Designing a nanobody against catechol 2,3-dioxygenase

The target is catechol 2,3-dioxygenase: MKQRRIAHITLLVKNYDDAIDFYTQKLGFSVFKDVKLSETKRWVVIAQKSESGIGLLLAQADGDLQMKMVGHQAGGRVFLFLHTDDFWRDYTEMKEKGVAFKESPRNEAYGTVVVFKDLYGNLWDLIEPK

The starting nanobody, numbered sequentially along its chain: QVQLQESGGGLVQAGGSLRLSCATSTHSSSIEFLAWFRQAPGKEREFVAVLDFEFGSTDYANSVKNRFTISRDNAKNTVYLQMNSLKPEDTAVYYCAAIVVTDKGTVNVEFDNWGQGTQVTVSS

Predicted complex (target, then binder):
Amino acid sequence: MKQRRIAHITLLVKNYDDAIDFYTQKLGFSVFKDVKLSETKRWVVIAQKSESGIGLLLAQADGDLQMKMVGHQAGGRVFLFLHTDDFWRDYTEMKEKGVAFKESPRNEAYGTVVVFKDLYGNLWDLIEPK
Amino acid sequence: QVQLQESGGGLVQAGGSLRLSCATSTHSSSIEFLAWFRQAPGKEREFVAVLDFEFGSTDYANSVKNRFTISRDNAKNTVYLQMNSLKPEDTAVYYCAAIVVTDKGTVNVEFDNWGQGTQVTVSS
């Protein structure tokens, strides 16, 4: 059988280092690849776990269309869903680090959840599934 | 260690096509990234295209997007640069370069294994 997987999701950014700092310092991501291609272009992959799962490939926005999409990759809907094994640990840590939350945490049938914003305004769910 | 040898350069008229080859002489599993760079006379070397050997993902300089394609033939241990719709400003020496897999990872790295280059000249 042929096997396929989604390897990377592109995340449009204004500045590589600002994004790296936010995601590593506030959300616990790690940098897995950071290769200089030119003075203005890098190949940067960040992810939550070691080498498994989906990586976020940071792409510095180029031109008006891409710049307008920074922070709006899902058109104002939740862009990505971050699963956690301990909601209150992660929520408390992220709040102490200054992550902007759009609501108070909710207990839903599918889990404990809260919407937060990344540094550009993309919406994320933090979810501890049941 | 990696040995890289470019070929396929030459003289071509504007609007024409060329395919460059980068032959790699190593265990191919040891290359993590392979890229093409180019340098015109009196200018700094600039990025053209990159291929991630682990995931097969590619990226390009804006000046060559939709005209150039980087690809890999594992059976021949060769990476290609297909160059279409060539312009006089594409005239340069083209280099392939590689980053090999190490136990130190690929964070804060630059390309450090280089071929000798192949000349591409695009006449108007």

All structures and binding outcomes here are computed estimates, and none has been tested experimentally.

Does Asn108Leu, in the binder's CDR3 loop, weaken binding?

Result: Yes, it is predicted to. Asn108 makes a backbone hydrogen bond with target Asp34, whereas leucine only rests against that residue, which may loosen the loop's pairing with the target strand. The starting design remains the parent, the best so far and the basis for the next substitution.

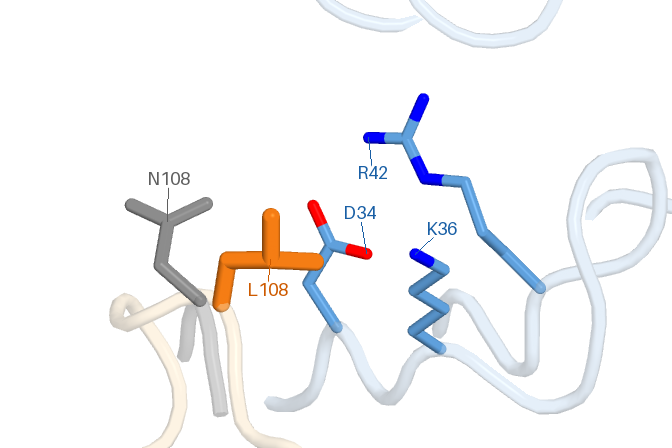
Asn108Leu beside target Asp34, Lys36 and Arg42, with the old side chain gray, the new one orange and target residues blue. Each close-up shows one of several predicted models, with close polar atoms joined by dashes; a bond that most other predictions lack is treated as absent in the text.

How does the design with Thr106Asn, also in CDR3, fare against the parent?

Result: It is predicted to fare about equally. Either residue bonds to target Asp34 through the backbone, which may leave the side chain little role. The parent stays.

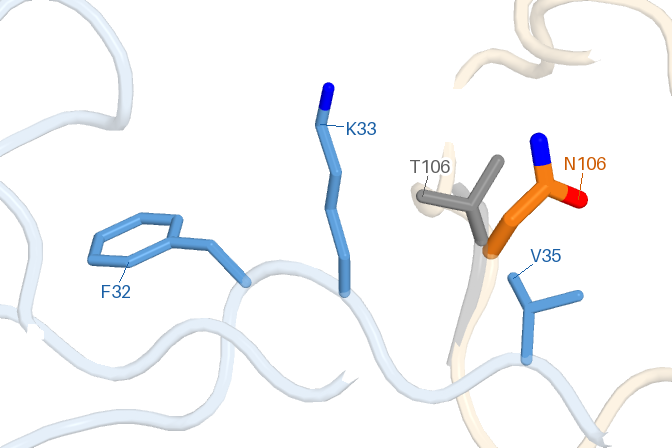
Thr106Asn with target Phe32, Lys33 and Val35.

Would you expect Ser57Gly in CDR2, together with Val107Lys in CDR3, to help the binder engage the target?

Result: Yes, the pair is predicted to help, and this design becomes the parent. Glycine gives up most of serine's contact with target Trp43, while binder Asp52 gains a hydrogen bond to that tryptophan, perhaps because there is more room. Lys107 loses valine's contact with target Val31 and only brushes Asp34.

Binder Asn108 adds a hydrogen bond to target Asp34 and contact with Lys36, while the losses include binder Glu32's salt bridge to target Lys33 and binder Thr106's backbone bond. Neither substitution alone can be credited for this rearrangement.

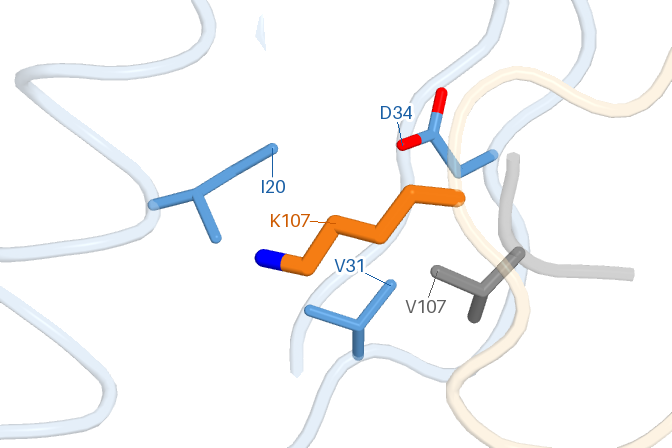
Val107Lys near target Ile20, Val31 and Asp34, with the old binder overlaid on the new pose.

Is binding preserved, improved or reduced following Phe55Tyr in CDR2?

Result: Preserved, by prediction, and the parent stays. Both rings lie against target Ala7, His8 and Lys33, so the hydroxyl seems to add little.

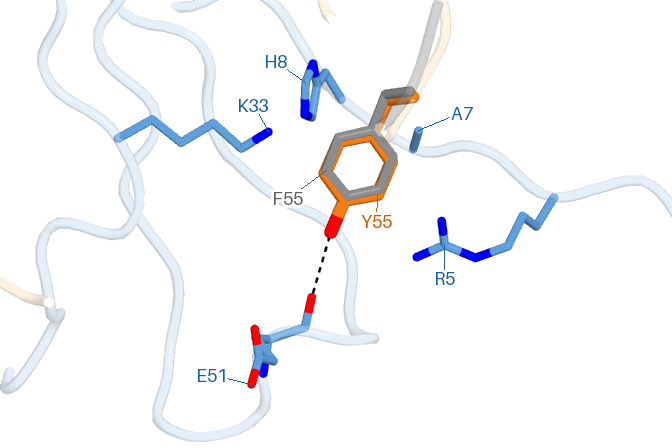
Phe55Tyr with target Arg5, Ala7, His8 and Lys33.

Does Gly57Phe in CDR2 weaken binding?

Result: Yes, predicted binding falls sharply, so glycine stays. Gly57 just grazes target Trp43, and a bulky ring may not fit there. The new complex cannot be modelled reliably, so crowding is only an inference.

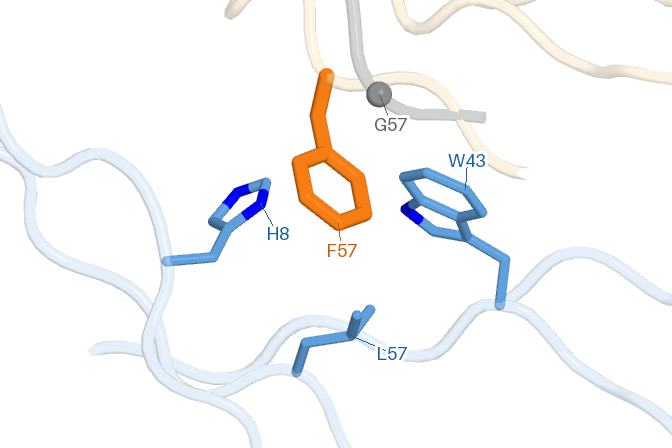
Gly57Phe with target His8, Trp43 and Leu57.

How does the design combining Ser30Asn in CDR1 with Thr106Asn compare with the parent?

Result: It is expected to do about as well, and neither substitution is kept. Binder position 30 has no consistent target contact with either residue, and position 106 continues to skim target Asp34.

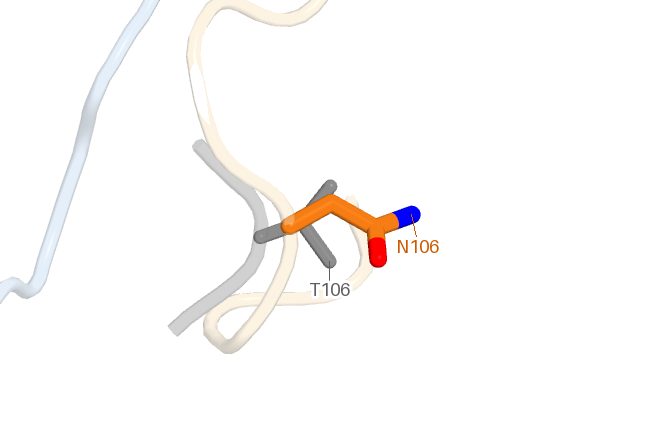
Thr106Asn, with no target residue near enough to show.

Would you expect Thr106Asn and Asn108Leu together to help?

Result: No, modelled engagement seems unaffected, and the parent stays. Leu108 trades asparagine's hydrogen bonds for packing across target Asp34, Val35, Lys36 and Arg42, and binder Asn106 settles against target Val31. Binder Glu110 loses its salt bridge to target Lys36. The added packing may offset the lost polar contacts.

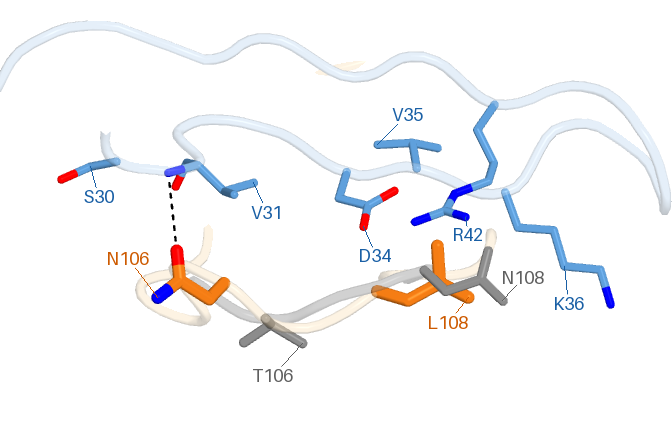
Asn108Leu and Thr106Asn with target Val31, Asp34, Val35, Lys36 and Arg42.

Is binding preserved, improved or reduced after Val50Leu in CDR2?

Result: It is predicted to be preserved, and valine stays. Both side chains meet target Leu37 and Trp43, a hydrophobic patch that apparently accepts the extra carbon without rewarding it.

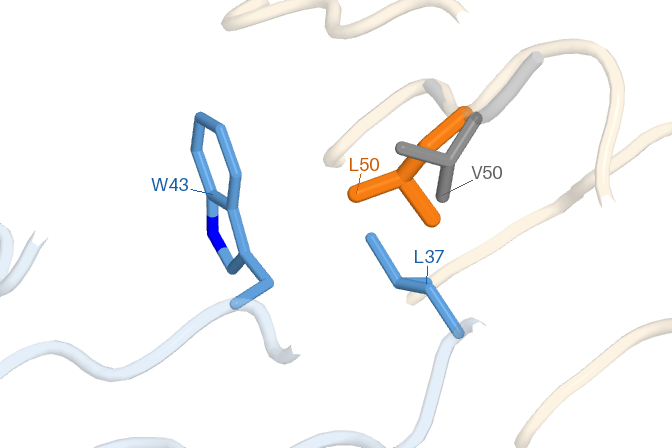
Val50Leu with target Leu37 and Trp43.

Do Thr58Phe in CDR2 and Thr106Tyr in CDR3 weaken binding?

Result: Yes, predicted binding weakens, and both are dropped. Like the threonines, Phe58 hardly reaches target Trp43 and Tyr106 hardly reaches target Asp34. The contacts do not explain the decline.

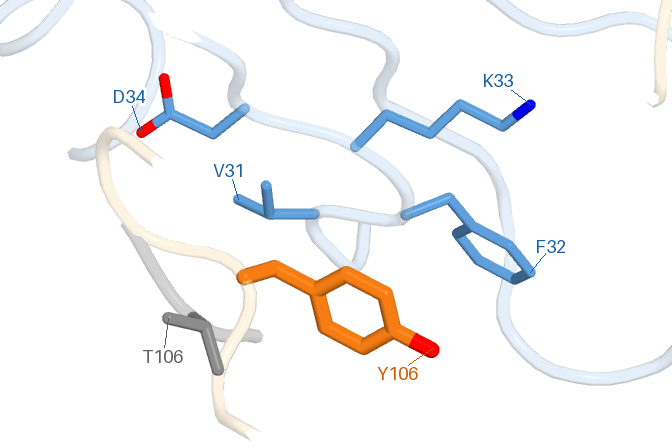
Thr106Tyr with target Val31, Phe32, Lys33 and Asp34.

How does the design with Asn108Phe and Val109Leu, neighbors in CDR3, fare?

Result: It is predicted to fare worse than the parent. Phe108 leans on target Asp34 without asparagine's hydrogen bonds. Leu109 keeps the backbone bond to Asp34 and gains contact with target Val35, but loses the bond to target Lys36, which binder Glu110 also releases. Frayed strand pairing is a plausible cause, though the two substitutions cannot be separated.

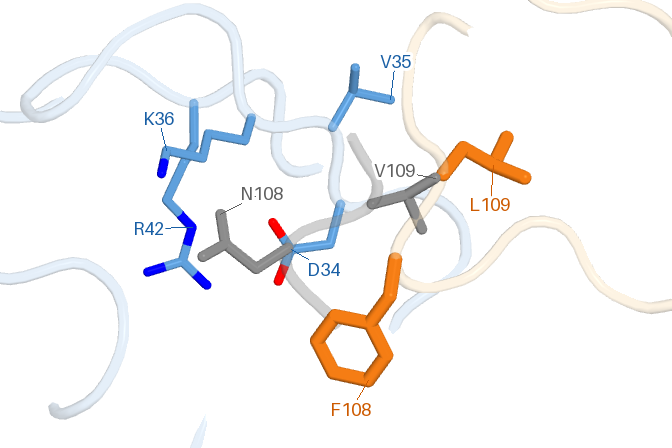
Val109Leu and Asn108Phe with target Asp34, Val35, Lys36 and Arg42.

Would you expect Phe33His in CDR1 to help?

Result: No, it is expected to hinder engagement, so phenylalanine stays. Both rings touch target Lys33, Val35 and Trp43, so the contacts alone give no reason. Smaller, more polar histidine probably suits this largely nonpolar surface less well.

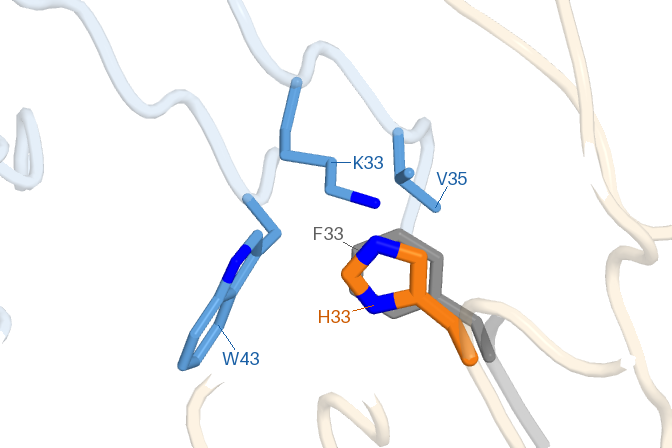
Phe33His with target Lys33, Val35 and Trp43.

Is binding preserved, improved or reduced following Glu54Asp in CDR2 and Asn108Arg in CDR3?

Result: Predicted binding is reduced, and the parent stays. Asp54 retains the salt bridge to target Lys33. Arg108 gains one to target Asp17, but forfeits the hydrogen bonds to Asp34 and brings its positive charge near target Arg42. Those costs may dominate, although Asp54 could contribute.

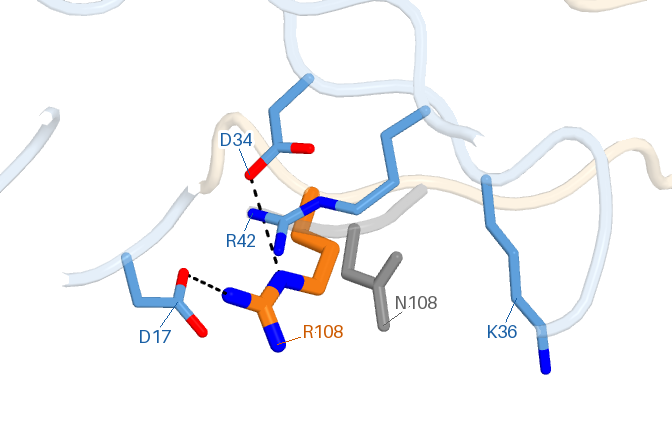
Asn108Arg with target Asp17, Asp34, Lys36 and Arg42.

Does Thr106Asn alone weaken binding in the current parent?

Result: No, computed binding looks unaffected, and threonine stays. Either residue makes only glancing contact with target Asp34.

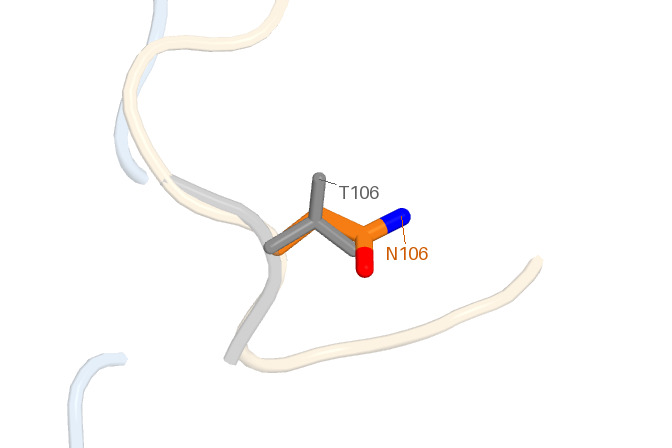
Thr106Asn, with no target residue within drawing range.

How does the design with Thr58Leu in CDR2 and Ile99Tyr in CDR3 compare with the parent?

Result: It is predicted to fare far worse and is set aside. In the parent, Thr58 only skims target Trp43, while Ile99 sits against target Val35. Tyrosine might overfill that spot, but no dependable structure emerges to show which substitution matters.

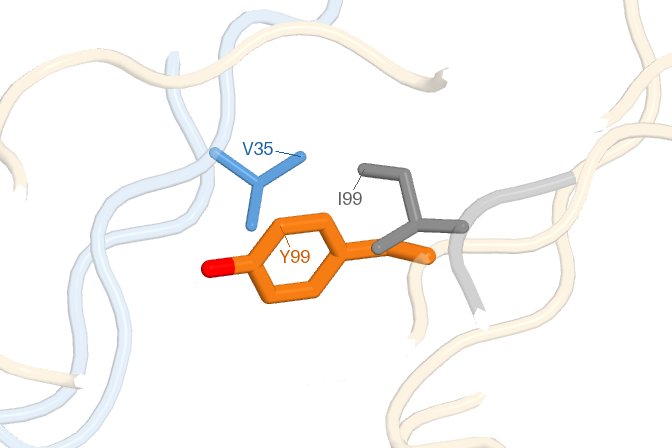
Ile99Tyr with target Val35.

Would you expect Asp52Glu in CDR2 to help?

Result: Yes, it is predicted to help, and this design becomes the parent. Asp52 forms a salt bridge with target Lys33 and both hydrogen-bonds to and rests against target Trp43. Glu52 keeps only the packing. The longer side chain may sit more comfortably, but the contacts do not account for the gain.

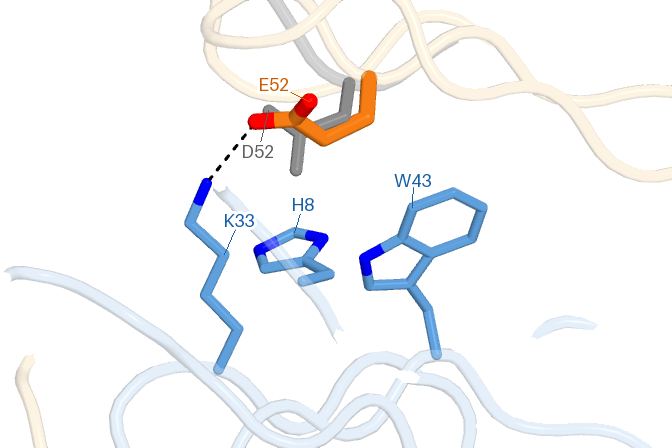
Asp52Glu with target His8, Lys33 and Trp43.

Is binding preserved, improved or reduced after Phe33Leu in CDR1 and Asp59Glu in CDR2?

Result: Predicted binding is greatly reduced, and both are dropped. Leu33 still meets target Val35 and Trp43 but loses Lys33. Glu59 keeps the salt bridge to target Lys41 but no longer lies along it. In CDR3, Lys104, Gly105 and Lys107 lose their respective contacts with target Phe32, Val31 and Asp17. Poorer central packing may shift the whole binder, through either substitution or both.

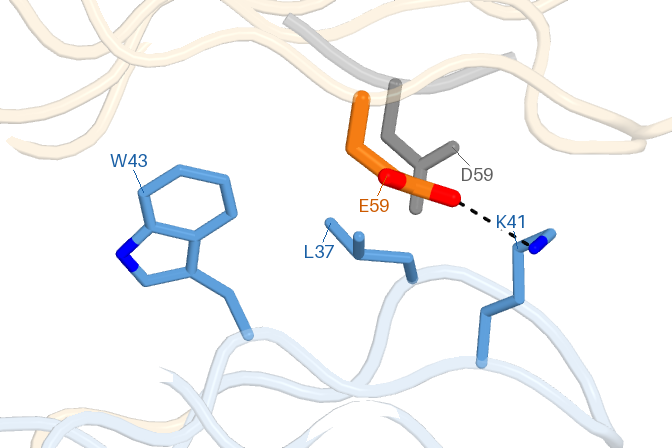
Asp59Glu with target Leu37, Lys41 and Trp43.

Do Thr102Ser and Gly105Leu, both in CDR3, weaken binding?

Result: No, modelled binding looks unchanged, and the parent stays. Ser102 loses threonine's faint contacts, Leu105 loses glycine's backbone bond to target Val31, and binder Lys104 leaves target Phe32. These peripheral contacts appear dispensable.

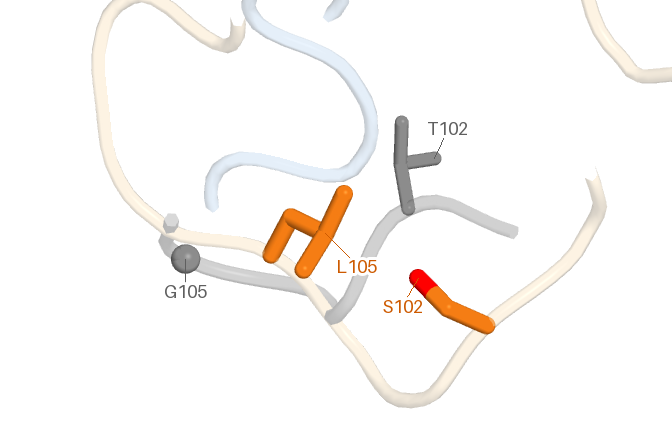
Gly105Leu and Thr102Ser, with the old binder overlaid on the new pose and no target residue near enough to show.

The best design carries Asp52Glu, Ser57Gly and Val107Lys. It is predicted to bind far better than the start, with moderate confidence in the modelled interface.

Its sequence is: QVQLQESGGGLVQAGGSLRLSCATSTHSSSIEFLAWFRQAPGKEREFVAVLEFEFGGTDYANSVKNRFTISRDNAKNTVYLQMNSLKPEDTAVYYCAAIVVTDKGTKNVEFDNWGQGTQVTVSS

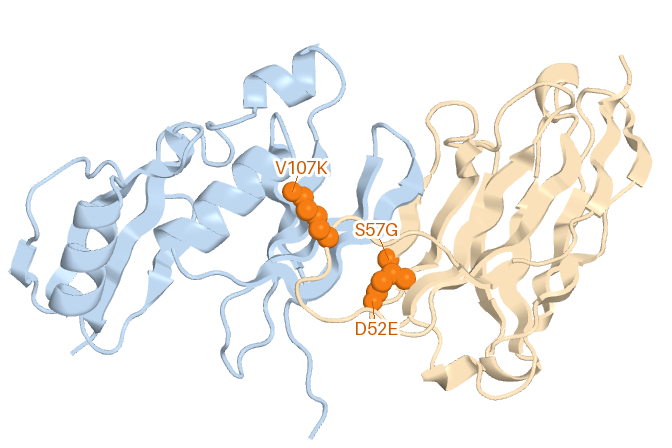
The final complex, with the target pale blue, the binder pale orange and the substituted side chains as orange spheres.

The predictions favor a hydrophobic face over target Val35, Leu37 and Trp43, supplied by binder Phe33, Phe47, Val50, Ile99 and Phe111. Phenylalanine is preferred at 33, while 50 also accepts leucine. Around target Trp43, they favor binder Glu52 and a small residue at 57, with binder Asp59 bridging to target Lys41. Gly57 is supported only in combination with Lys107, which ends up paired with target Asp17.

They also favor backbone pairing of binder Asn108 and Val109 with the target strand from Asp34 to Lys36. Designs replacing Asn108 at best break even, whereas tyrosine at binder position 55 and asparagine at 106 are tolerated. The predictions discourage histidine at 33 and a bulky ring at 57 and, less certainly because they come from paired substitutions, leucine at 33 and tyrosine at 99.